# Reading a nanobody interface against YjbR, mutation by mutation

## The starting design

The target is the YjbR protein from Oryzihumus, and the binder is a nanobody of 120 residues. Structures and outcomes here are all computed; nothing has been measured in a lab.

Target sequence: MSPHPRYEPGDPALLVRVRGLLADLPGVEEHFGVGHPQFQVRAKSLAMFMPEHHGVAWDAVWVKATTEVQQDLVARDGQRWFRPPYVGPRGWVGARLTAFDGDADPAWDDLGELLESAWRSVAPKRVIAAHDG

Starting nanobody sequence: QVQLQESGGGLVQAGGSLRLSCAASGSISNIFAVGWYRQAPGKEREQVAGIYIFGSIYYADSVKGRFTISRDNDTVYLQMNSLKPEDTAVYYCAALGLIGEDDVEFEQYWGQGTQVTVSS

Co-folded model of the target and the binder:
């Protein structure tokens, strides 16, 4: 028996959980444009909350990463991680949140690490230094 | 300069239907998504629907089952059925164009809006 039931597609708790992973990263702005939340630092997107399937909203998050990280995660666990369309060639990786084993899934920690790395890749150096110092 | 132009608004009785259209007056590089927003007097602007370049679709809970967004070539439509007085608002089309080569950055374009009035 899994420790926690999986989230249903479109569950608003998914976005709340992702916001929680970003809460301590300075300068992150949430922009709700054209049907999906985008998380940006000074206009550069680091993550997007995206539906994976037609008619199913908020069941994935696409995170800025590298081609190497994307390929490694997808090869390790293609059920939870995928190459998103359009931004995948730029090294973004998708997290299929409805495939996570609820709140206790270790993939949430992996996602948190990805989100912090994405933030470091787009945030100004002074903002990063202030945060780390 | 790219401009979005909405059309199809008007006055309709509750329970009626309207179909809004959104067309661009020029080229938007790498259109990622197009959506519909509305703003009633004294209220914040809210998104009601969106369609991504990949075909994925978003609806706000308040319009699910009544509104349908679709695309035919370069025109995006919003079919609004079972209209209620609460749907009265100015409806805006908006588009996101991807402008970054290495980073993902969006440029947002807005139409001027079209009035929808639903009488009881």
């Amino acid at each position: 028996m899994s420790p926690h039931p999986r989230y249903e597609p479109g569950d608003p708790a998914l976005l709340v959980r992702v916001r929680g992973l970003l809460a301590d990263l300075p300068g992150v702005e949430e922009h709700f444009g054209v049907g999906h939340p985008q998380f940006q630092v000074r206009a550069k997107s680091l993550a997007m909350f995206m539906p994976e399937h037609h008619g199913v909203a908020w069941d994935a998050v696409w995170v800025k990463a590298t081609t190497e990280v994307q390929q490694d995660l997808v090869a390790r666990d293609g059920q939870r991680w995928f190459r998103p369309p359009y931004v995948g060639p730029r090294g973004w990786v998708g997290a299929r949140l409805t495939a996570f084993d609820g709140d206790a899934d270790p993939a949430w920690d992996d996602l948190g690490e990805l989100l912090e790395s994405a933030w470091r890749s787009v945030a100004p150096k002074r903002v990063i230094a202030a945060h780390d110092g | 300069q790219v401009q979005l132009q909405e059309s199809g608004g008007g006055l309709v009785q509750a329970g009626g239907s309207l179909r809004l259209s959104c067309a661009a007056s020029g080229s938007i590089s790498n259109i990622f998504a197009v959506g519909w927003y509305r703003q009633a007097p004294g209220k914040e602007r809210e998104q009601v629907a969106g369609i991504y370049i990949f075909g994925s679709i978003y609806y706000a809970d308040s319009v699910k089952g009544r509104f349908t967004i679709s695309r035919d070539n370069d025109t995006v439509y919003l079919q609004m059925n079972s209209l209620k007085p609460e749907d009265t608002a100015v409806y805006y089309c908006a588009a996101l164009g991807l402008i970054g080569e290495d980073d993902v950055e969006f440029e947002q374009y807005w139409g001027q809006g079209t009035q929808v009035t639903v009488s009881s």

Numbering simply runs along each chain as shown, so it won't match the usual antibody schemes. The starting design has no reliable predicted placement on the target. Its loops can be named, but not what they touch. It is the first incumbent, and each mutant below is compared with the incumbent of its moment.

## CDR2 and CDR3

The first mutant combines Y52E in CDR2 with L96V, G100S and F106H in CDR3. It is likely a poorer binder than the incumbent. Neither version has a trustworthy pose, so no contact explains the drop. The four mutations also can't be separated: one puts a negative charge on CDR2, while the others alter size or polarity along CDR3. The starting design stays.

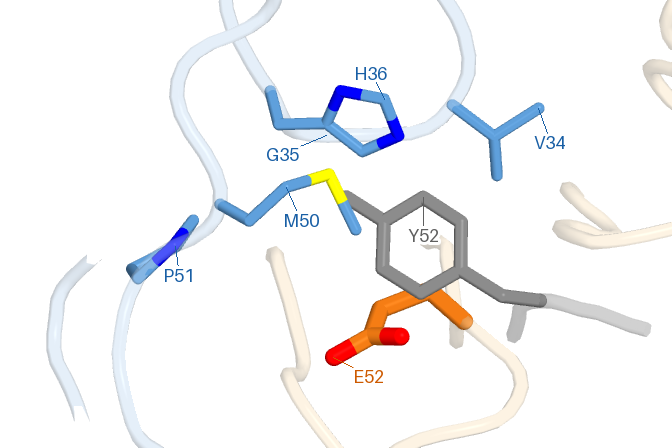
Close-up of Y52E, with the old side chain in gray, the new one in orange and target residues Val34, Gly35, His36, Met50 and Pro51 in blue. Here and below, any dashes link polar atoms that lie close in one sampled model; the discussion ignores those that don't recur across predictions.

Next come Y58N in CDR2 and A94F, D103E and F106Y in CDR3. Together they are predicted to make the nanobody bind the target worse. Again there is no dependable pose before or after, and the blame can't be divided. Position 106 has now changed in two mutants, each time in company. The incumbent is unchanged.

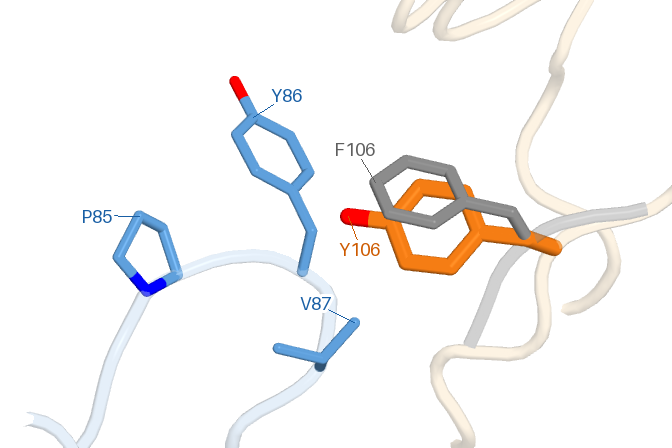
Close-up of F106Y, with the old binder laid onto the new pose, near target residues Pro85, Tyr86 and Val87.

Y52V is tested alone. Its predicted affinity for the target, versus the incumbent, is similar. Val52 now has a readable position, packing on the target's His36 and Met50, but Tyr52 had none to compare it with. A small hydrophobic side chain can plausibly sit here, though that brings no predicted gain. The mutation is not carried forward.

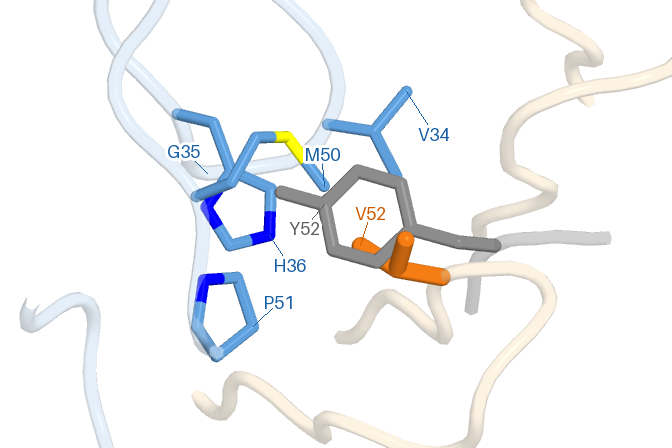
Close-up of Y52V, with target residues Val34, Gly35, His36, Met50 and Pro51.

F106T, also alone, is likely a poorer binder than the incumbent. There is still no reliable pose on either side, so the reason has to stay general: Thr is smaller than Phe, more polar and not aromatic. This is the first test to isolate position 106, and the starting Phe106 is kept.

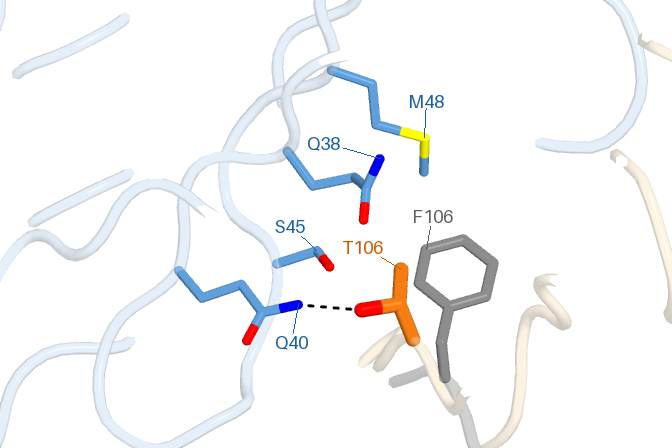
Close-up of F106T, with target residues Gln38, Gln40, Ser45 and Met48.

E105R swaps a negative side chain in CDR3 for a longer, positive one. The mutation is predicted to make the nanobody bind the target better. Arg105 packs on the target's Gln40 and Ala43, whereas Glu105 had no dependable placement. The extra length may help it lie along that surface, though without an earlier pose this is tentative. E105R is carried forward, and the incumbent now has Arg105.

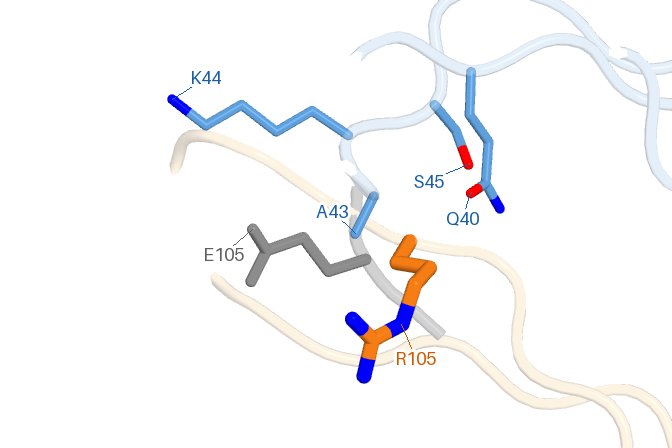
Close-up of E105R, with target residues Gln40, Ala43, Lys44 and Ser45.

## The CDR2 loop

S56G strips a CDR2 side chain down to hydrogen. Its predicted affinity for the target, versus the incumbent, is higher. Locally that looks backwards: Ser56 packs on the target's Pro51 and its side chain hydrogen-bonds to the backbone of His53, while Gly56 only grazes His54. Elsewhere, though, the binder's Asp103 gains a salt bridge with the target's Lys64, and that pairing of opposite charges may outweigh the loss. S56G joins E105R in the incumbent.

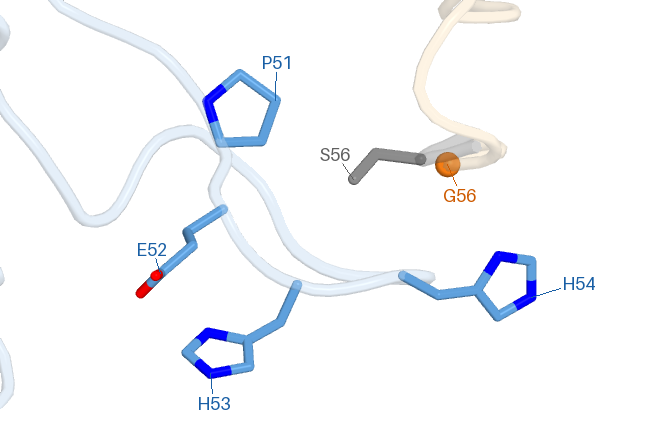
Close-up of S56G, with target residues Pro51, Glu52, His53 and His54.

I57T is one step along the same loop. It is likely a much poorer binder than the incumbent. Ile57 packs on the target's His54, its backbone bonds to His54 too, and it shares a backbone-to-backbone hydrogen bond with Gly55. Thr57 keeps only the Gly55 bond. Contacts by the binder's Phe32, Tyr58 and Glu101 also disappear. A likely reason is that Thr offers less hydrophobic surface than Ile. Ile57 stays.

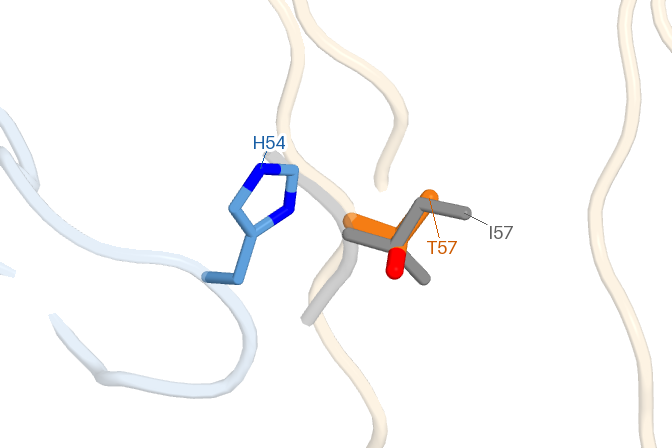
Close-up of I57T, with target residue His54.

Y52I returns to position 52, now in a binder with a readable pose. The mutation is predicted to make the nanobody bind the target far worse. Tyr52 hydrogen-bonds to the target's His36 and packs on His36, Met50 and Pro51; Ile52 keeps only Met50 and Pro51. Ile53, Phe54 and Ile57 each lose a contact as well, while Gln108 gains packing on Val34. Ile cannot make the side-chain hydrogen bond, which may be part of the cost in this version of the binder. Tyr52 stays.

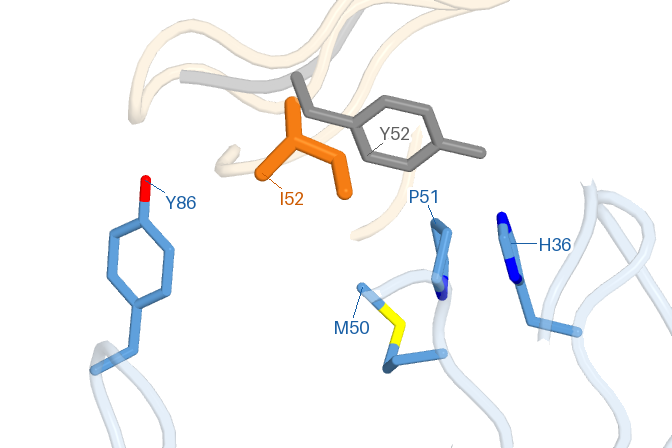
Close-up of Y52I, with target residues His36, Met50, Pro51 and Tyr86.

## CDR1 and the loops beside it

I28T sits at the start of CDR1. Its predicted affinity for the target, versus the incumbent, is lower. Neither Ile28 nor Thr28 holds a steady contact with the target, so any effect must be indirect. The binder does lose the Ile57 backbone bond to the target's His54 and the salt bridge from Asp103 to Lys64, but the contacts don't show how residue 28 would cause this. Ile28 is kept.

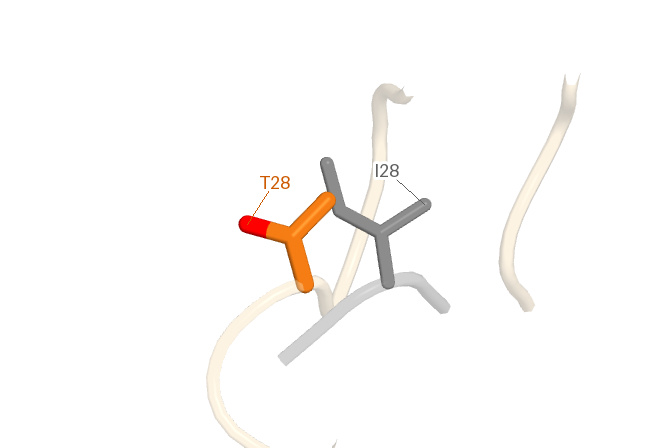
Close-up of I28T, where no target residue is close enough to be drawn.

A33V in CDR1, Y52I and Y58S in CDR2, and L98V in CDR3 arrive together. This mutant is likely a better binder than the incumbent. Val33 packs on the target's Val34 and His36, where Ala33 had no steady contact. Ile52 packs on His36 and Met50 but lacks Tyr52's hydrogen bond, Ser58 gives up packing on Val56 and Ala57, and residue 98 grazes the same residues as before. The new contact from Val33 may compensate, but nothing isolates it. Y52I alone was predicted to hurt badly, so its effect seems to depend on its neighbors. All four mutations enter the incumbent.

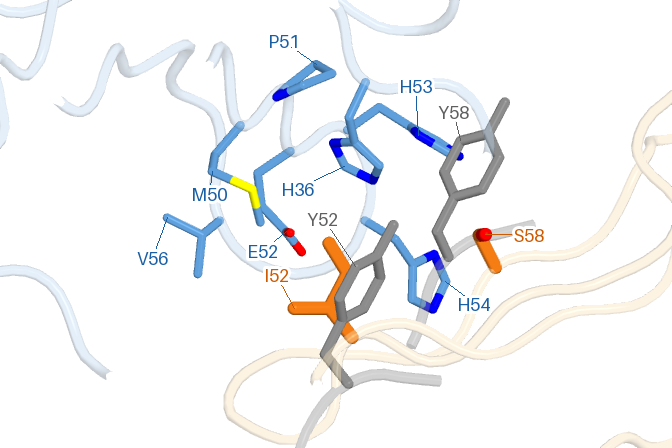
Close-up of Y52I and Y58S, with target residues His36, Met50, Pro51, Glu52, His53, His54 and Val56.

## CDR1 and CDR3 together

V33Y, G100D, V104W and Q108I form the next mutant. Together they are predicted to make the nanobody bind the target far worse. Tyr33 packs where Val33 did, Trp104 adds the target's Lys64 and Val87 to its contacts, and Ile108 packs on Gly33 and Val34. But Asp100 loses the backbone hydrogen bond that Gly100 makes to Arg90, and the whole pose shifts, costing Phe32 and Phe54 their packing on Met50 and Phe54 its packing on Trp62. The added bulk may be what forces the shift, though no single mutation can be blamed. The incumbent holds.

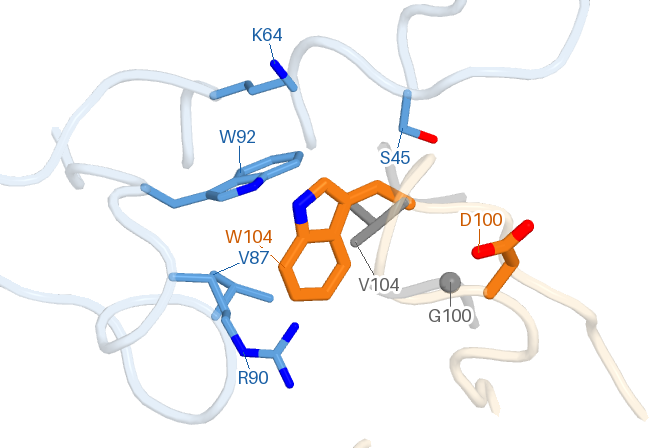
Close-up of V104W and G100D, with target residues Ser45, Lys64, Val87, Arg90 and Trp92.

A95W puts the largest side chain in place of one of the smallest. Its predicted affinity for the target, versus the incumbent, is lower. Ala95 and Trp95 both only brush the target's Val34, so the added size earns no real contact. Ile52 picks up packing on His53, but Phe32 loses Met50. Trp95 may be crowding the loops around it. Ala95 stays.

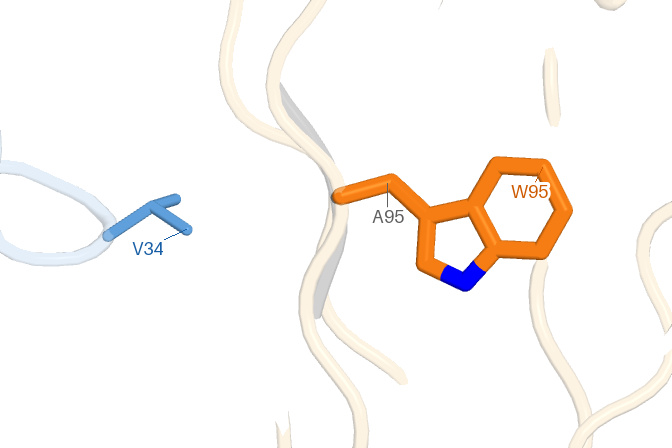
Close-up of A95W, with target residue Val34.

F32M and V33F in CDR1, I53V in CDR2 and Q108H in CDR3 are tried as a set. This mutant is likely a poorer binder than the incumbent. Met32 loses the target's Met48 but keeps Met50, Trp62 and Tyr86. Phe33 packs as Val33 did, and Val53 still just touches Tyr86. His108 even gains packing on Gly33 and Val34, plus a side-chain hydrogen bond to Val34's backbone. The contacts do not explain the result, and the incumbent stays.

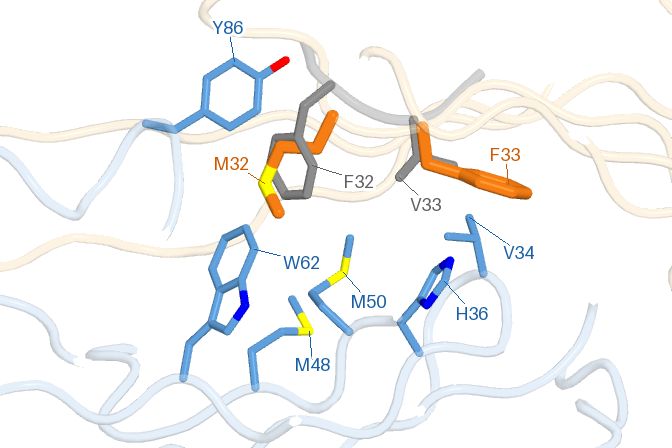
Close-up of F32M and V33F, with target residues Val34, His36, Met48, Met50, Trp62 and Tyr86.

## The tip of CDR3 and the patch around it

F106Y is now tested alone. The mutation is predicted to make the nanobody bind the target far worse. In the incumbent, Phe106 packs on the target's Gln38, Ser45, Met48, Trp62, Val87 and Trp92, and its backbone hydrogen-bonds to Gln38 and Ser45. With Tyr106 no dependable pose remains. Tyr adds just one hydroxyl to Phe, so a likely reason is that this mostly hydrophobic pocket has no good place for a polar group. Phe106 stays.

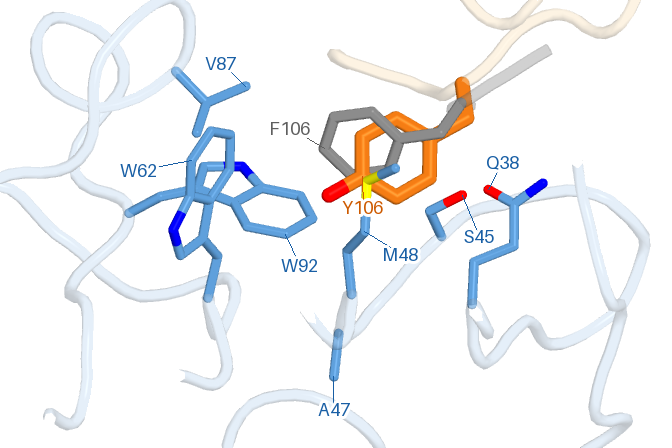
Close-up of F106Y, with target residues Gln38, Ser45, Ala47, Met48, Trp62, Val87 and Trp92.

F32L in CDR1, G50K and I53M in CDR2, and E101D in CDR3 come as a group. Predicted affinity for the target, versus the incumbent, is higher. Lys50 is the clearest addition, packing on the target's Val34 and hydrogen-bonding to His36, where Gly50 had no steady contact. Leu32 keeps Trp62 and Tyr86 but loses Met48 and Met50, Met53 still only touches Tyr86, and Asp101 loses a backbone bond to Arg90. Lys50's longer, polar side chain may account for some of the gain, but no test separates it from the rest. All four are carried forward.

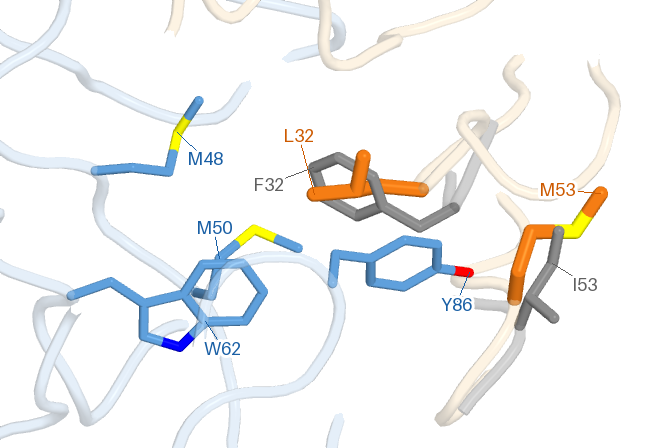
Close-up of F32L and I53M, with target residues Met48, Met50, Trp62 and Tyr86.

L96D changes the middle of CDR3. The mutant is likely a much poorer binder than the incumbent. Leu96 packs on the target's Gly33, Val34 and Met48. Asp96 loses Met48 and gains a side-chain hydrogen bond to Val34's backbone, while Lys50 loses its bond to His36. A negative charge probably sits badly on such a hydrophobic surface, and one new hydrogen bond does not make up for it. Leu96 stays.

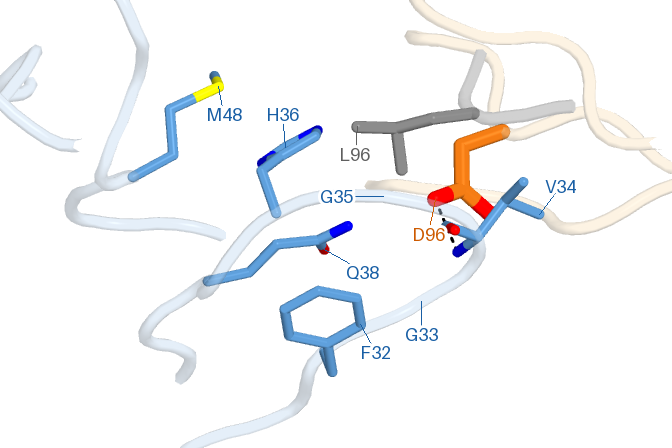
Close-up of L96D, with target residues Phe32, Gly33, Val34, Gly35, His36, Gln38 and Met48.

L32I, F54Y, G100Y and R105N span all three loops. Together they are predicted to make the nanobody bind the target no differently. Tyr54 keeps Phe54's packing and adds the target's Pro51, Tyr100 packs on Tyr86 and Arg90, and Asn105 trades packing on Ala43 for a side-chain bond to Ser45's backbone. Against that, Asp103 loses packing on Lys44, and Val104 and Phe106 each lose a backbone bond. Gains and losses may cancel. None is carried forward.

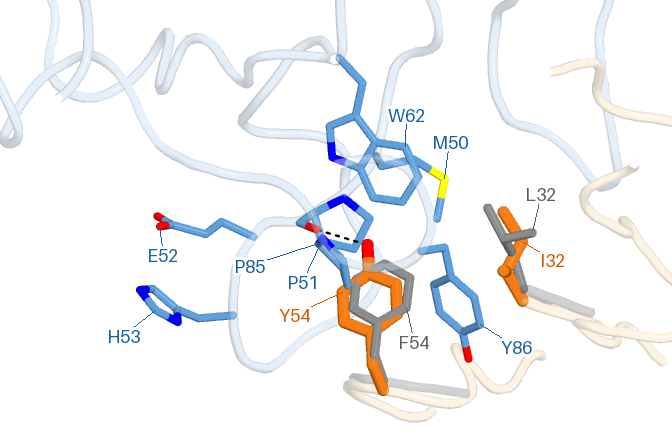
Close-up of F54Y and L32I, with target residues Met50, Pro51, Glu52, His53, Trp62, Pro85 and Tyr86.

I57L exchanges one hydrophobic side chain for another of the same size. It is likely on par with the incumbent. Both residues only brush the target's Val56, which fits the flat result. Ile57 stays.

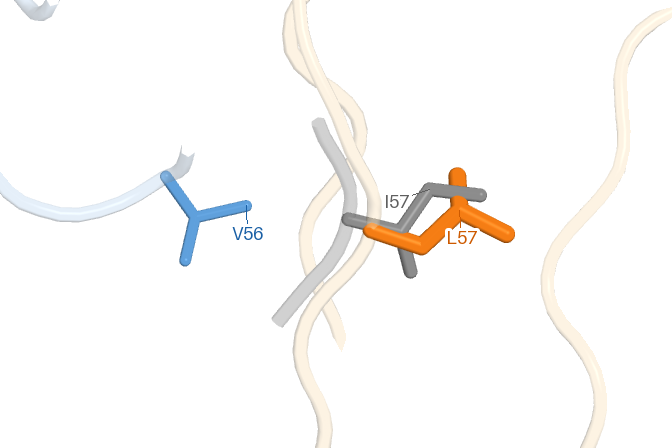
Close-up of I57L, with target residue Val56.

## The whole interface

The overall best is the mutant that brought in F32L, G50K, I53M and E101D, on top of E105R, S56G, A33V, Y52I, Y58S and L98V. It is predicted to bind far better than the starting design, with a confident pose.

Final nanobody sequence: QVQLQESGGGLVQAGGSLRLSCAASGSISNILVVGWYRQAPGKEREQVAKIIMFGGISYADSVKGRFTISRDNDTVYLQMNSLKPEDTAVYYCAALGVIGDDDVRFEQYWGQGTQVTVSS

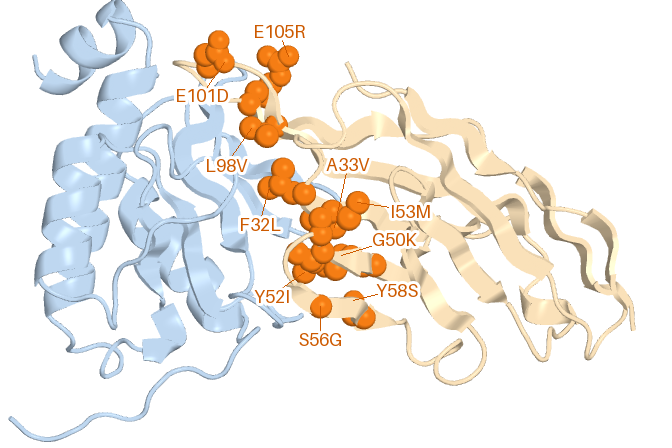
The whole final complex, with the target in pale blue, the binder in pale orange and the side chains that differ from the start as orange spheres.

## What this target wants from a binder

The predictions favor a hydrophobic core with a few well-placed polar contacts around it. Position 106 is the firmest lesson: Phe sits among the target's Met48, Trp62, Val87 and Trp92, and His, Tyr and Thr all fare worse, two of them when tested alone. Position 96 favors Leu and should not carry a negative charge. Position 57 accepts Ile or Leu, but not Thr. Phe54 packs on Met50, Trp62, Pro85 and Tyr86, and Tyr appears tolerable there, though only in a group.

Around that core, Asp103 pairs with the target's Lys44 and Lys64, a sensible use of negative charge. Lys50 reaching His36, and Val33 packing beside it, look useful but were never tested alone. Gly is favored at 56, and Arg over Glu at 105. Position 52 depends on context: Ile is predicted to hurt alone, yet belongs to the best design. What to avoid is polarity in the Phe106 pocket and bulk that earns no contact, as with Trp at 95.